The target is a ribbon-helix-helix protein of the CopG type, possibly a single domain of a longer chain. The site of interest is a patch of helices and loops in its C-terminal half, and the binder is a nanobody.

Target sequence: MTSTISVRLSKLLQEELSRIEKKWHTDRSEVIRRLLAEAIQQWKIENSLEQLSKNKISIGKASEECGVSIWEMIDLIKEKNISWPGYSEKDLEEDLRILEKK

Starting nanobody: QVQLQESGGGLVQAGGSLRLSCAASGRTDSIVEVGWFRQAPGTEREFVAAIDWSSGITYYADSVKGRFTISIDKAKNTVYLQMNSLKPEDTAVYYCAAYAVSSSGIGSTYWGQGTQVTVSS

Co-folded model of the target and the binder:
Amino acid sequence: MTSTISVRLSKLLQEELSRIEKKWHTDRSEVIRRLLAEAIQQWKIENSLEQLSKNKISIGKASEECGVSIWEMIDLIKEKNISWPGYSEKDLEEDLRILEKK
Amino acid sequence: QVQLQESGGGLVQAGGSLRLSCAASGRTDSIVEVGWFRQAPGTEREFVAAIDWSSGITYYADSVKGRFTISIDKAKNTVYLQMNSLKPEDTAVYYCAAYAVSSSGIGSTYWGQGTQVTVSS
């Protein structure tokens, strides 16, 4: 099921959307759908990382909400330098050993 | 605390199919997610597919979506990777992986020893 929503956009934002429409060779609705999907995905990741750092959500639940594997979620934790209680000293040592194998 | 053993690798022609198996033993009640990674010579080990042990939700790398299917048989503590429409670029050593969490809440990844998959043109 799909629905239509309406939002008021500033003139500046409309101009920027037009530039993206030209670059992507597509219409405004498709540009909005793609950008919105990406923004919501980024919000989910940031929100989950924050909740993980506060020990308010499990890694399994975070990965499910973000639509990524636990290993992809762990990569995000490492990339963002998040302090996460489930990341042991042993896991850090193993990760460093794997990197040094290169 | 978790041991993994892969099987089912081999030589197959492009367009063919192959099914990998990974038997888990040890503290399998601690497993949260299982999956497959692969590594071709001279490249980094890359994610292929994963499945949540309890919920059955699956995740796939873009390069294998629509061609590979991951599944589990909890009664046998076994994870499968059905690989269809194989391409030469799928040639790699495939590793089974399990993410398991202890009663203290600390998780670790356990690795199998790998099984070779070779896809000839």
């Amino acid at each position: 099921m799909t629905s239509t929503i309406s939002v008021r956009l500033s003139k500046l934002l409309q101009e920027e959307l037009s530039r993206i429409e030209k670059k992507w060779h597509t219409d405004r609705s498709e540009v909005i759908r793609r950008l919105l999907a990406e923004a919501i995905q980024q919000w989910k990741i940031e929100n989950s990382l924050e909740q993980l750092s506060k020990n308010k959500i499990s890694i399994g639940k975070a990965s499910e909400e973000c639509g990524v594997s636990i290993w992809e979620m762990i990569d995000l934790i490492k990339e963002k330098n998040i302090s996460w209680p489930g990341y042991s000293e042993k896991d850090l040592e193993e990760d460093l050993r794997i990197l040094e194998k290169k | 605390q978790v041991q993994l053993q892969e099987s089912g690798g081999g030589l197959v022609q492009a367009g063919g199919s192959l099914r990998l198996s990974c038997a888990a033993s040890g503290r399998t009640d601690s497993i949260v997610e299982v999956g497959w990674f692969r590594q071709a010579p001279g490249t980094e080990r890359e994610f292929v597919a994963a499945i949540d042990w309890s919920s059955g939700i699956t995740y796939y790398a873009d390069s294998v979506k629509g061609r590979f299917t991951i599944s589990i048989d909890k009664a046998k503590n076994t994870v499968y990777l059905q690989m269809n429409s194989l391409k030469p670029e799928d040639t790699a050593v495939y590793y089974c992986a399990a993410y398991a969490v202890s009663s203290s809440g600390i998780g670790s990844t356990y690795w199998g020893q790998g099984t070779q998959v070779t896809v000839s043109s």

Nothing here is measured: every structure and every outcome is a computed prediction. Residues are numbered sequentially along each chain, without an antibody numbering scheme.

In the starting model, nanobody residues E33, F37, A50, A97, Y99 and T109 surround target W71. CDR2 lies against the target between E64 and S69, while CDR3 reaches target S88 and D91. Each trial edits the best nanobody so far, called the parent, and is compared with it.

Trial 1 makes Y59W in CDR2 and Y99W in CDR3. Against the parent, the pair is predicted to lose heavily on binding. The parent's Y59 lies along target G67, V68 and S69, and its Y99 sits among target I59, I70, W71 and I74. The variant cannot be placed reliably, so its contacts are unknown. Tryptophan's larger ring system may be too much for either space.

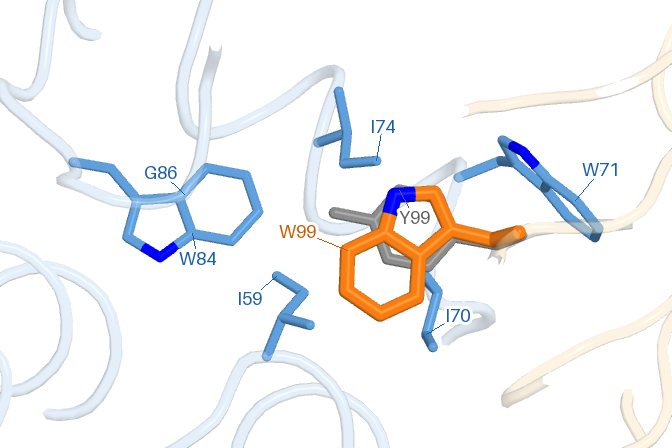
Y99W laid onto the parent's pose, with the old side chain gray, the new one orange and target residues, including I59, I70, W71 and I74, blue. In every panel, a dashed line is a polar contact in that particular model; the text goes by what most predictions agree on, which may be fewer bonds.

Trial 2 combines E33G and V34F in CDR1 with Y99R and G107R in CDR3. This variant's predicted engagement with the target fades, and no dependable pose emerges. Glycine removes a side chain that rests on target S69, I70 and W71 and hydrogen-bonds to the I70 backbone, while arginine brings charge into the nonpolar surroundings of Y99. The other edits add bulk where the parent only grazes the target. Any of these could contribute.

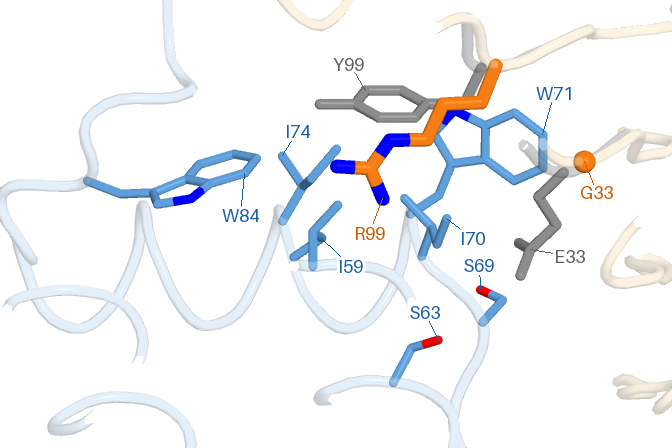
Y99R and E33G on the parent's pose, with target S69, I70, W71 and I74.

Trial 3 tries E33W with the CDR3 edits Y99D, G105P and T109S. With these edits, the complex is expected to form far less readily, and its geometry is uncertain. Aspartate is costly to bury against target I70 and I74, and tryptophan probably cannot reproduce the hydrogen bond of E33. Proline restricts the loop near target G86, and serine trims a threonine that both touches and hydrogen-bonds to target W71.

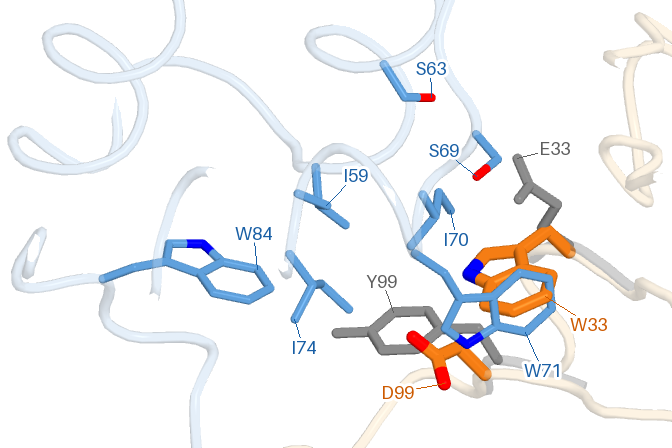
Y99D and E33W overlaid on the parent's pose beside target S69, I70, W71 and I74.

Trial 4 replaces two glycines, with G35R in CDR1 and G107I in CDR3. The model suggests that this leaves affinity far lower than before. In the parent, G35 just brushes target W71, and G107 skims target G86, S88 and D91. A light contact from glycine need not mean there is room for a side chain. Crowding is plausible, though the variant has no trustworthy pose to confirm it.

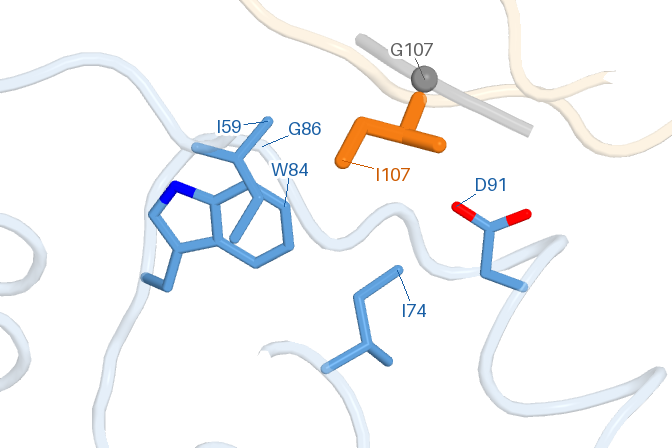
G107I on the parent's pose, with target W84, G86 and D91.

Trial 5 makes I57Q in CDR2 and Y99L, I106Q and S108T in CDR3. In predicted binding, this set falls far behind the parent, with no clear placement on the target. Polar glutamines replace isoleucines that rest on target E64 and S88, and threonine adds a branch to the serine that hydrogen-bonds to target D91. Leucine keeps position 99 hydrophobic but gives up the flat ring next to target W71.

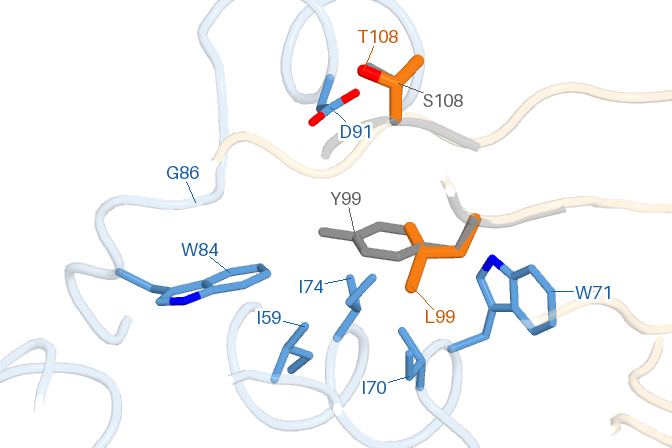
Y99L and S108T set onto the parent's pose near target I70, W71, I74 and D91.

Trial 6 joins Y59W and Y99W to G105N and G107L. The variant's modelled engagement drops sharply, and its contacts cannot be read. Both glycines lie close to target G86 in the parent, and replacing them may restrict CDR3. The tryptophan pair fares badly without them in trial 1, however, so this says little about the glycines themselves.

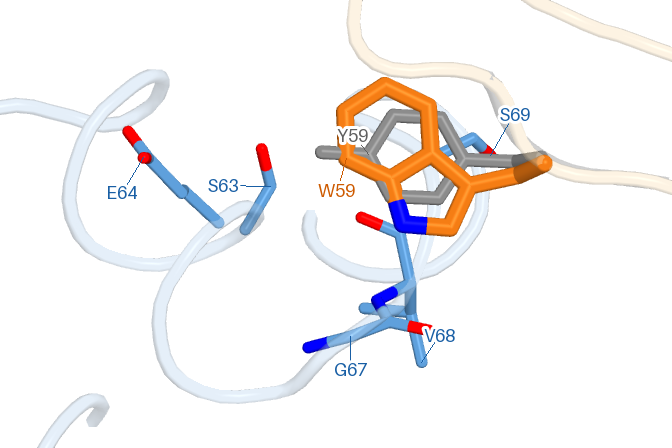
Y59W on the parent's pose, beside target G67, V68 and S69.

Trial 7 makes E33Q and Y99F. With this pair, the complex is predicted to form far more readily. Q33 keeps the hydrogen bond to the target's I70 backbone and adds one to target S63, though it no longer leans on W71. Glutamine has the reach of glutamate without the charge, and its amide can donate hydrogen bonds as well as accept them. F99 retains target I59, I70, W71 and I74 and also meets Y87, so removing the hydroxyl may suit this greasy patch.

Elsewhere, nanobody A50 loses touch with target W71, and nanobody D52 comes near the like-charged target E64. Both edits plausibly make burial cheaper, but their shares of the gain cannot be separated. Both are carried forward in the new parent.

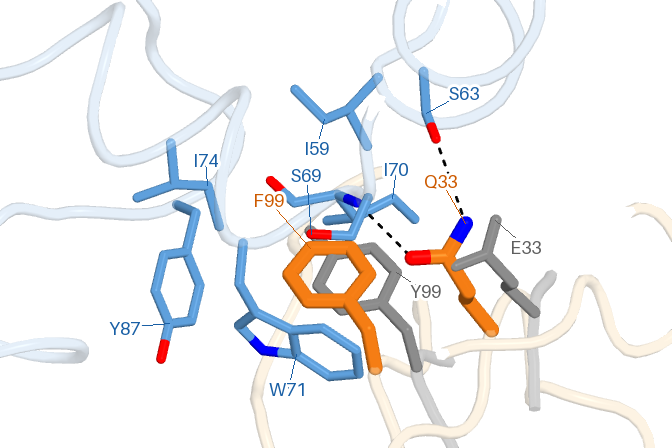
Y99F and E33Q with target S63, I70, W71, I74 and Y87.

Trial 8 makes A97V and F99I in CDR3. The model puts affinity far below the parent's and offers no reliable pose. A97 and F99 both sit against target W71 in the parent. Valine and isoleucine branch close to the backbone, so they may crowd that tryptophan, while isoleucine may also fall short of the surface that phenylalanine covers.

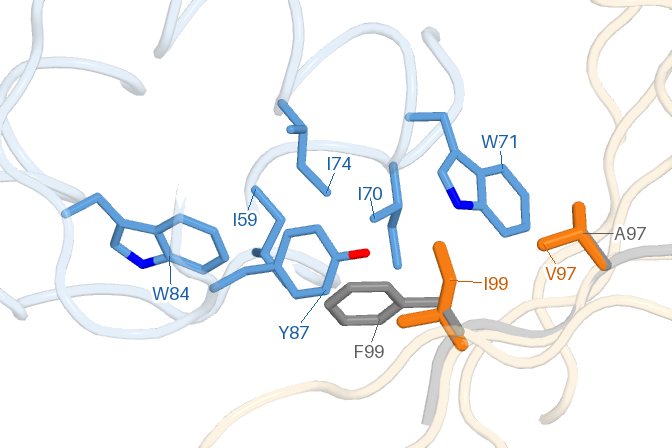
F99I and A97V on the parent's pose, with target I70, W71, I74 and Y87.

Trial 9 combines G35M, I57V, S108I and T109L. Against the parent, these edits are expected to lose by a wide margin, and the pose is unresolved. Leucine cannot make the hydrogen bonds from the T109 hydroxyl to target W71 and Y87, and methionine adds bulk beside W71. Valine shortens the side chain resting on target E64, while isoleucine enlarges one that scarcely reaches Y87.

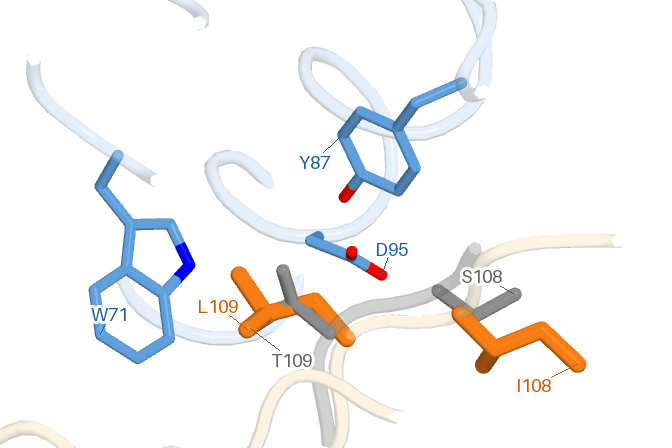
T109L and S108I overlaid on the parent's pose near target W71, Y87 and D95.

Trial 10 makes Q33E, the CDR2 edits D52W and I57F, and S108Y. The variant's computed engagement weakens greatly, leaving no settled arrangement. D52W removes a negative charge near target E64, but any relief is outweighed. Glutamate gives up the amide that bonds to target S63, and the new aromatic rings may not fit beside target E64 and Y87.

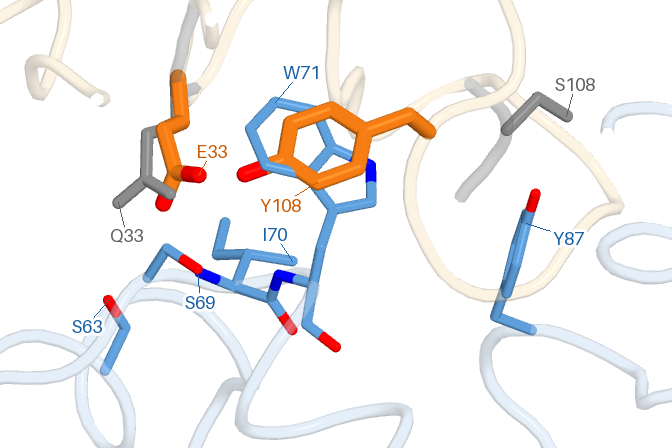
Q33E and S108Y on the parent's pose, with target S63, I70, W71 and Y87.

Trial 11 pairs V34T with I106F. After these edits, the complex is predicted to form much less readily, with no secure pose. The parent's V34 and I106 make only glancing contact with target W71 and G86, respectively, so contacts do not explain the loss. Position 34 usually faces a nanobody's core, where a polar threonine might unsettle CDR1.

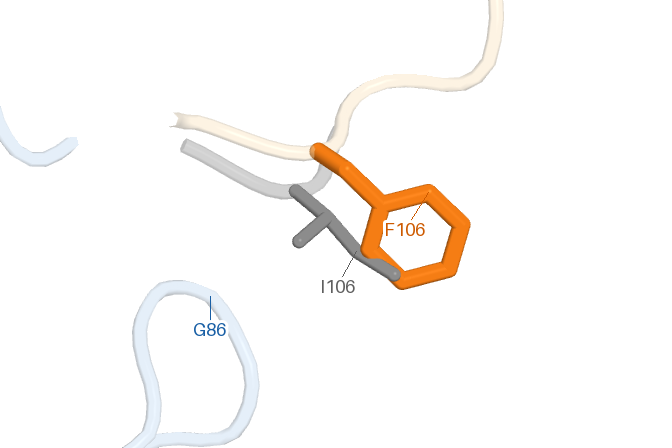
I106F set onto the parent's pose next to target G86.

Trial 12 makes V34P, Y59F, A98V and S108R. The model suggests a steep fall in affinity and cannot place the variant with confidence. Phenylalanine keeps the ring that lies along target G67, V68 and S69 but drops its hydroxyl. The parent's V34 and A98 hardly reach target W71, and its S108 hardly reaches Y87. The cause could therefore be indirect, such as proline distorting the backbone next to Q33.

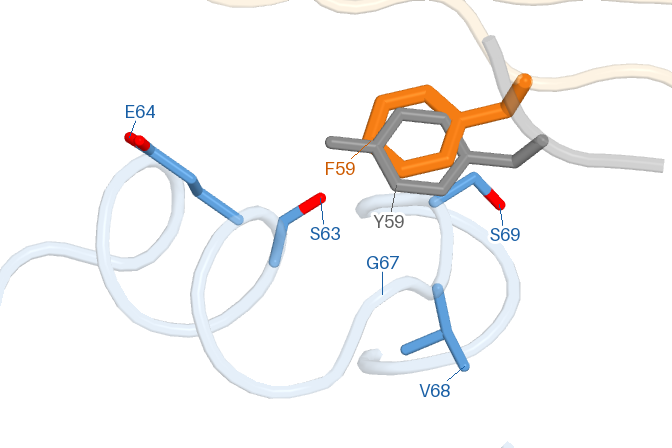
Y59F with target S63, E64, G67, V68 and S69.

Trial 13 spans all three CDRs with S30G, S54T, S103G and I106L. Against the parent, this set is predicted to win on binding. None of the serines has a lasting target contact. After the edits, T54 rests on target L96 and L99, where its added methyl group suits the leucines, while G30 and G103 lightly touch target L92 and E89, respectively. L106 settles against target G86 and S88, where isoleucine only grazes G86.

The pose also shifts. Nanobody V32 meets target Y87, Q33 and A50 regain target W71, and D52 moves clear of target E64. In exchange, F99 leaves target I59, and G107 loses a backbone hydrogen bond to target G86, pairing with Y87 in the new pose. The gain may owe as much to this reseating as to any one side chain. All four edits pass into the new parent.

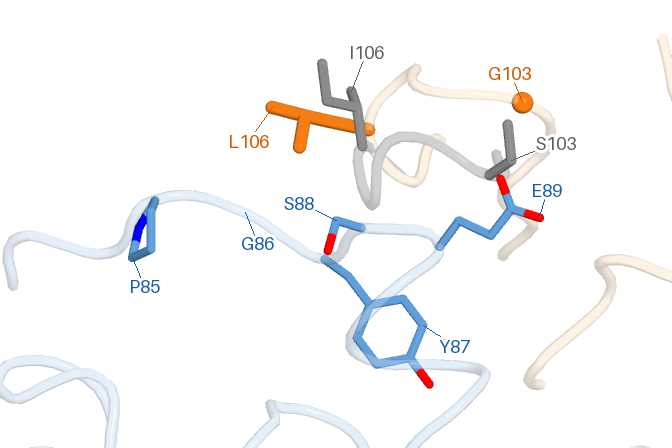
I106L and S103G, with the earlier nanobody laid onto the new pose, beside target G86, Y87, S88 and E89.

Trial 14 makes Q33V and Y59H. The variant's engagement is predicted to fade markedly, and its position on the target is uncertain. In the parent, Q33 and Y59 both hydrogen-bond to target S63, and Q33 also holds the backbone of target I70. Valine's side chain cannot make such bonds, and histidine is shorter than tyrosine, so the pair probably dismantles this polar network.

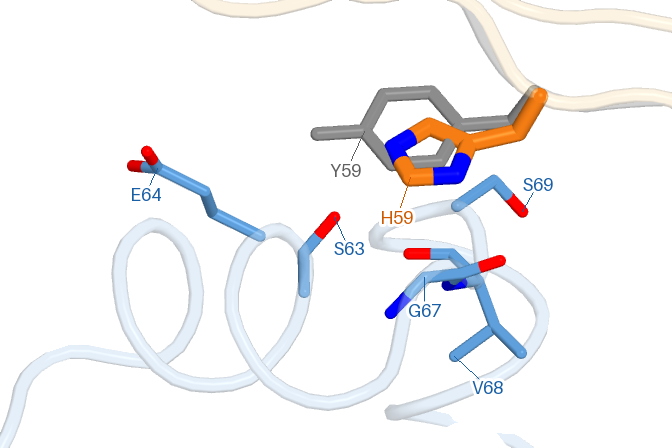
Y59H on the parent's pose, with target S63, G67, V68 and S69.

Trial 15 combines V32Y in CDR1 with the reversions Q33E, G103S and L106I. With these edits, the modelled complex forms far less readily. Y32 keeps target I70 and Y87 and adds G60, L92 and D95. However, E33 and Y59 both lose their hydrogen bonds to target S63, and E33 leaves W71. S103 loses touch with the target, and I106 only brushes Y87 instead of covering G86 and S88. Wider contact at one position does not guarantee a better interface.

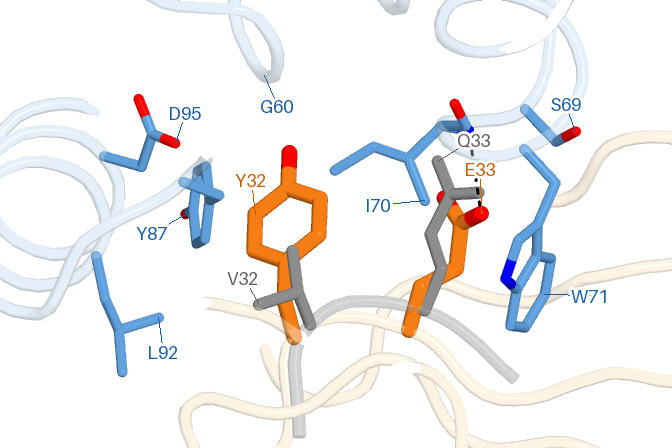
V32Y and Q33E with target G60, I70, Y87, L92 and D95.

Trial 16 makes Y59R and F99Y. The model leaves affinity much lower than before and puts the nanobody in a different pose. R59 abandons the region around target S63 for H25 and T26, hydrogen-bonding to the H25 backbone. Y99 lies on target R34, away from I70, W71, I74 and Y87. These new contacts more likely reflect a poor fit at the original site than a useful alternative.

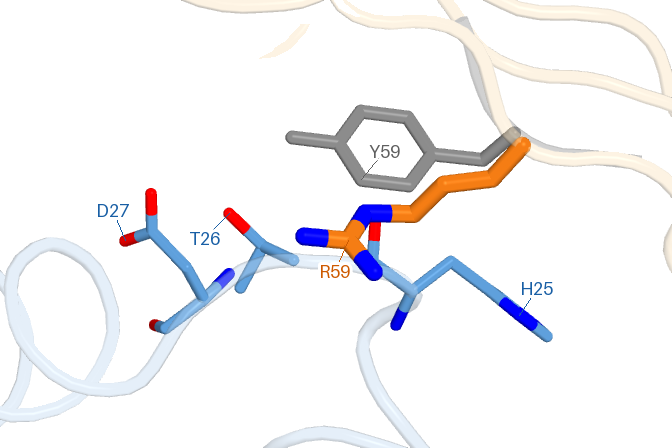
Y59R, with the parent laid onto the new pose, near target H25, T26 and D27.

Trial 17 pairs Q33E with L106G. Compared with the parent, the pair loses badly on predicted binding. E33 still bonds to the backbone of target I70 but gives up S63 and W71, while G106 has no side chain to lay on target G86 and S88. Nanobody Y59 also stops resting on target S63, and V101 on S88. This echoes trial 15, but both trials change positions 33 and 106 together, so neither position is isolated.

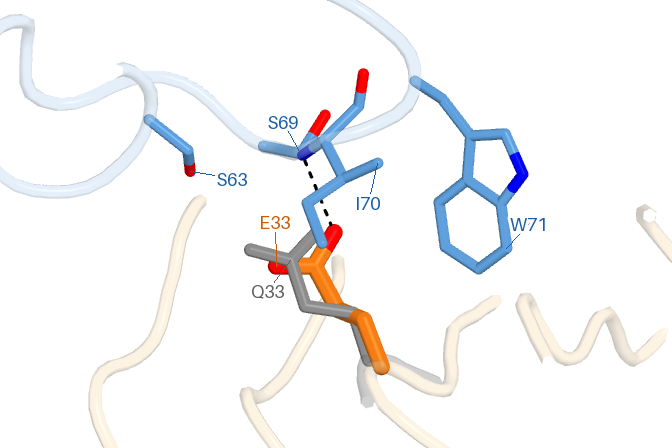
Q33E with target S63, S69, I70 and W71.

Trial 18 makes L106Q and G107L. The variant's expected engagement falls steeply. Q106 holds no steady contact where leucine meets target G86 and S88. L107 leans on target Y87 but lacks the backbone hydrogen bond that glycine makes there. Although F99 regains target I59, V32 loses Y87, and Q33 and A50 lose W71, suggesting that changes in this loop spread across the interface.

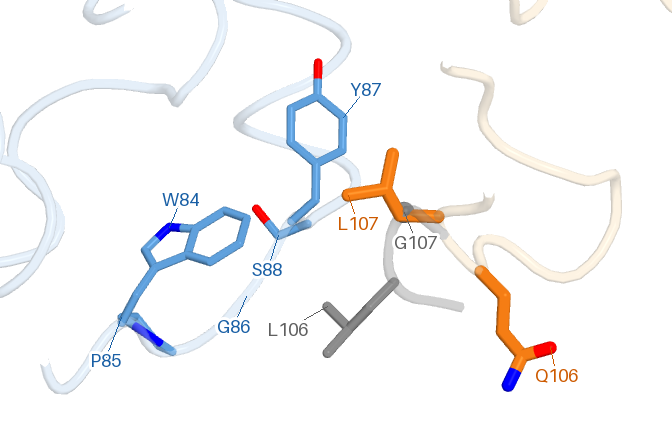
L106Q and G107L beside the target stretch from W84 to S88.

Trial 19 makes G35A in CDR1 and A50Y in CDR2. After these edits, the complex is predicted to form far less readily, and no convincing pose remains. Both small parent residues border target W71, G35 lightly and A50 more closely. Enlarging them probably takes up space that the tryptophan needs, though the effect of the alanine alone is unknown.

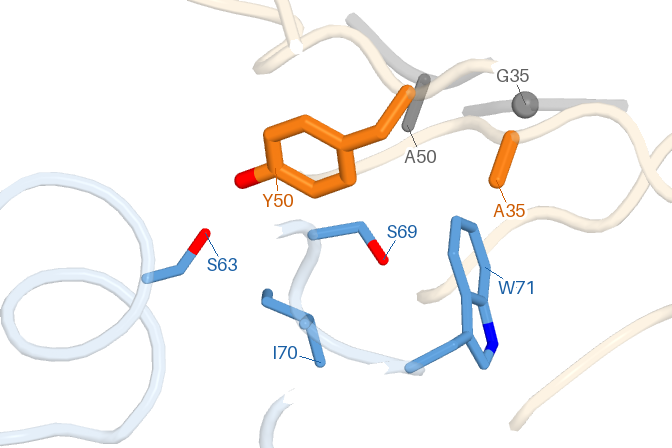
A50Y and G35A on the parent's pose, with target S63, S69, I70 and W71.

The best design overall comes from trial 13 and carries S30G, E33Q, S54T, Y99F, S103G and I106L. It is predicted to bind far better than the starting nanobody, with moderate confidence in the modelled interface.

Final nanobody: QVQLQESGGGLVQAGGSLRLSCAASGRTDGIVQVGWFRQAPGTEREFVAAIDWTSGITYYADSVKGRFTISIDKAKNTVYLQMNSLKPEDTAVYYCAAFAVSGSGLGSTYWGQGTQVTVSS

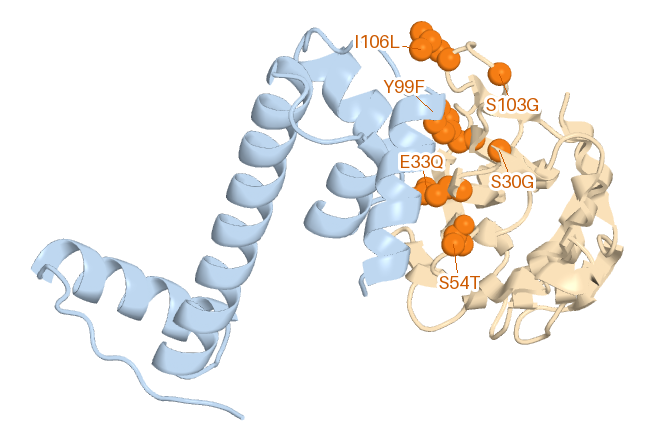
The whole final complex, with the target pale blue, the nanobody pale orange and the side chains that differ from the start as orange spheres.

For this target, the predictions favor a close-fitting pocket around W71. The nanobody builds it from aromatic F37 and F99, small G35, A50 and A97, and a hydrogen-bonding T109. Phenylalanine at 99 also covers target I70, I74 and Y87. Beside the pocket, the favored arrangement has a neutral glutamine at 33 and a tyrosine at 59, both bonding to target S63, with the glutamine also holding the I70 backbone. Nonpolar V32, F47 and I57 on the nanobody flank this center.

At the edges, the predictions favor modest side chains: threonine at 54 against target L96 and L99, and valine at 101 and leucine at 106 along the target loop around S88, with glycine at 107 pairing with the backbone of target Y87. They argue against charge at nanobody positions 33, 59 and 99, added bulk around target W71 or at position 107, and loss of the nonpolar side chain at 106. Because every trial changes several residues, these preferences are best supported as a combination.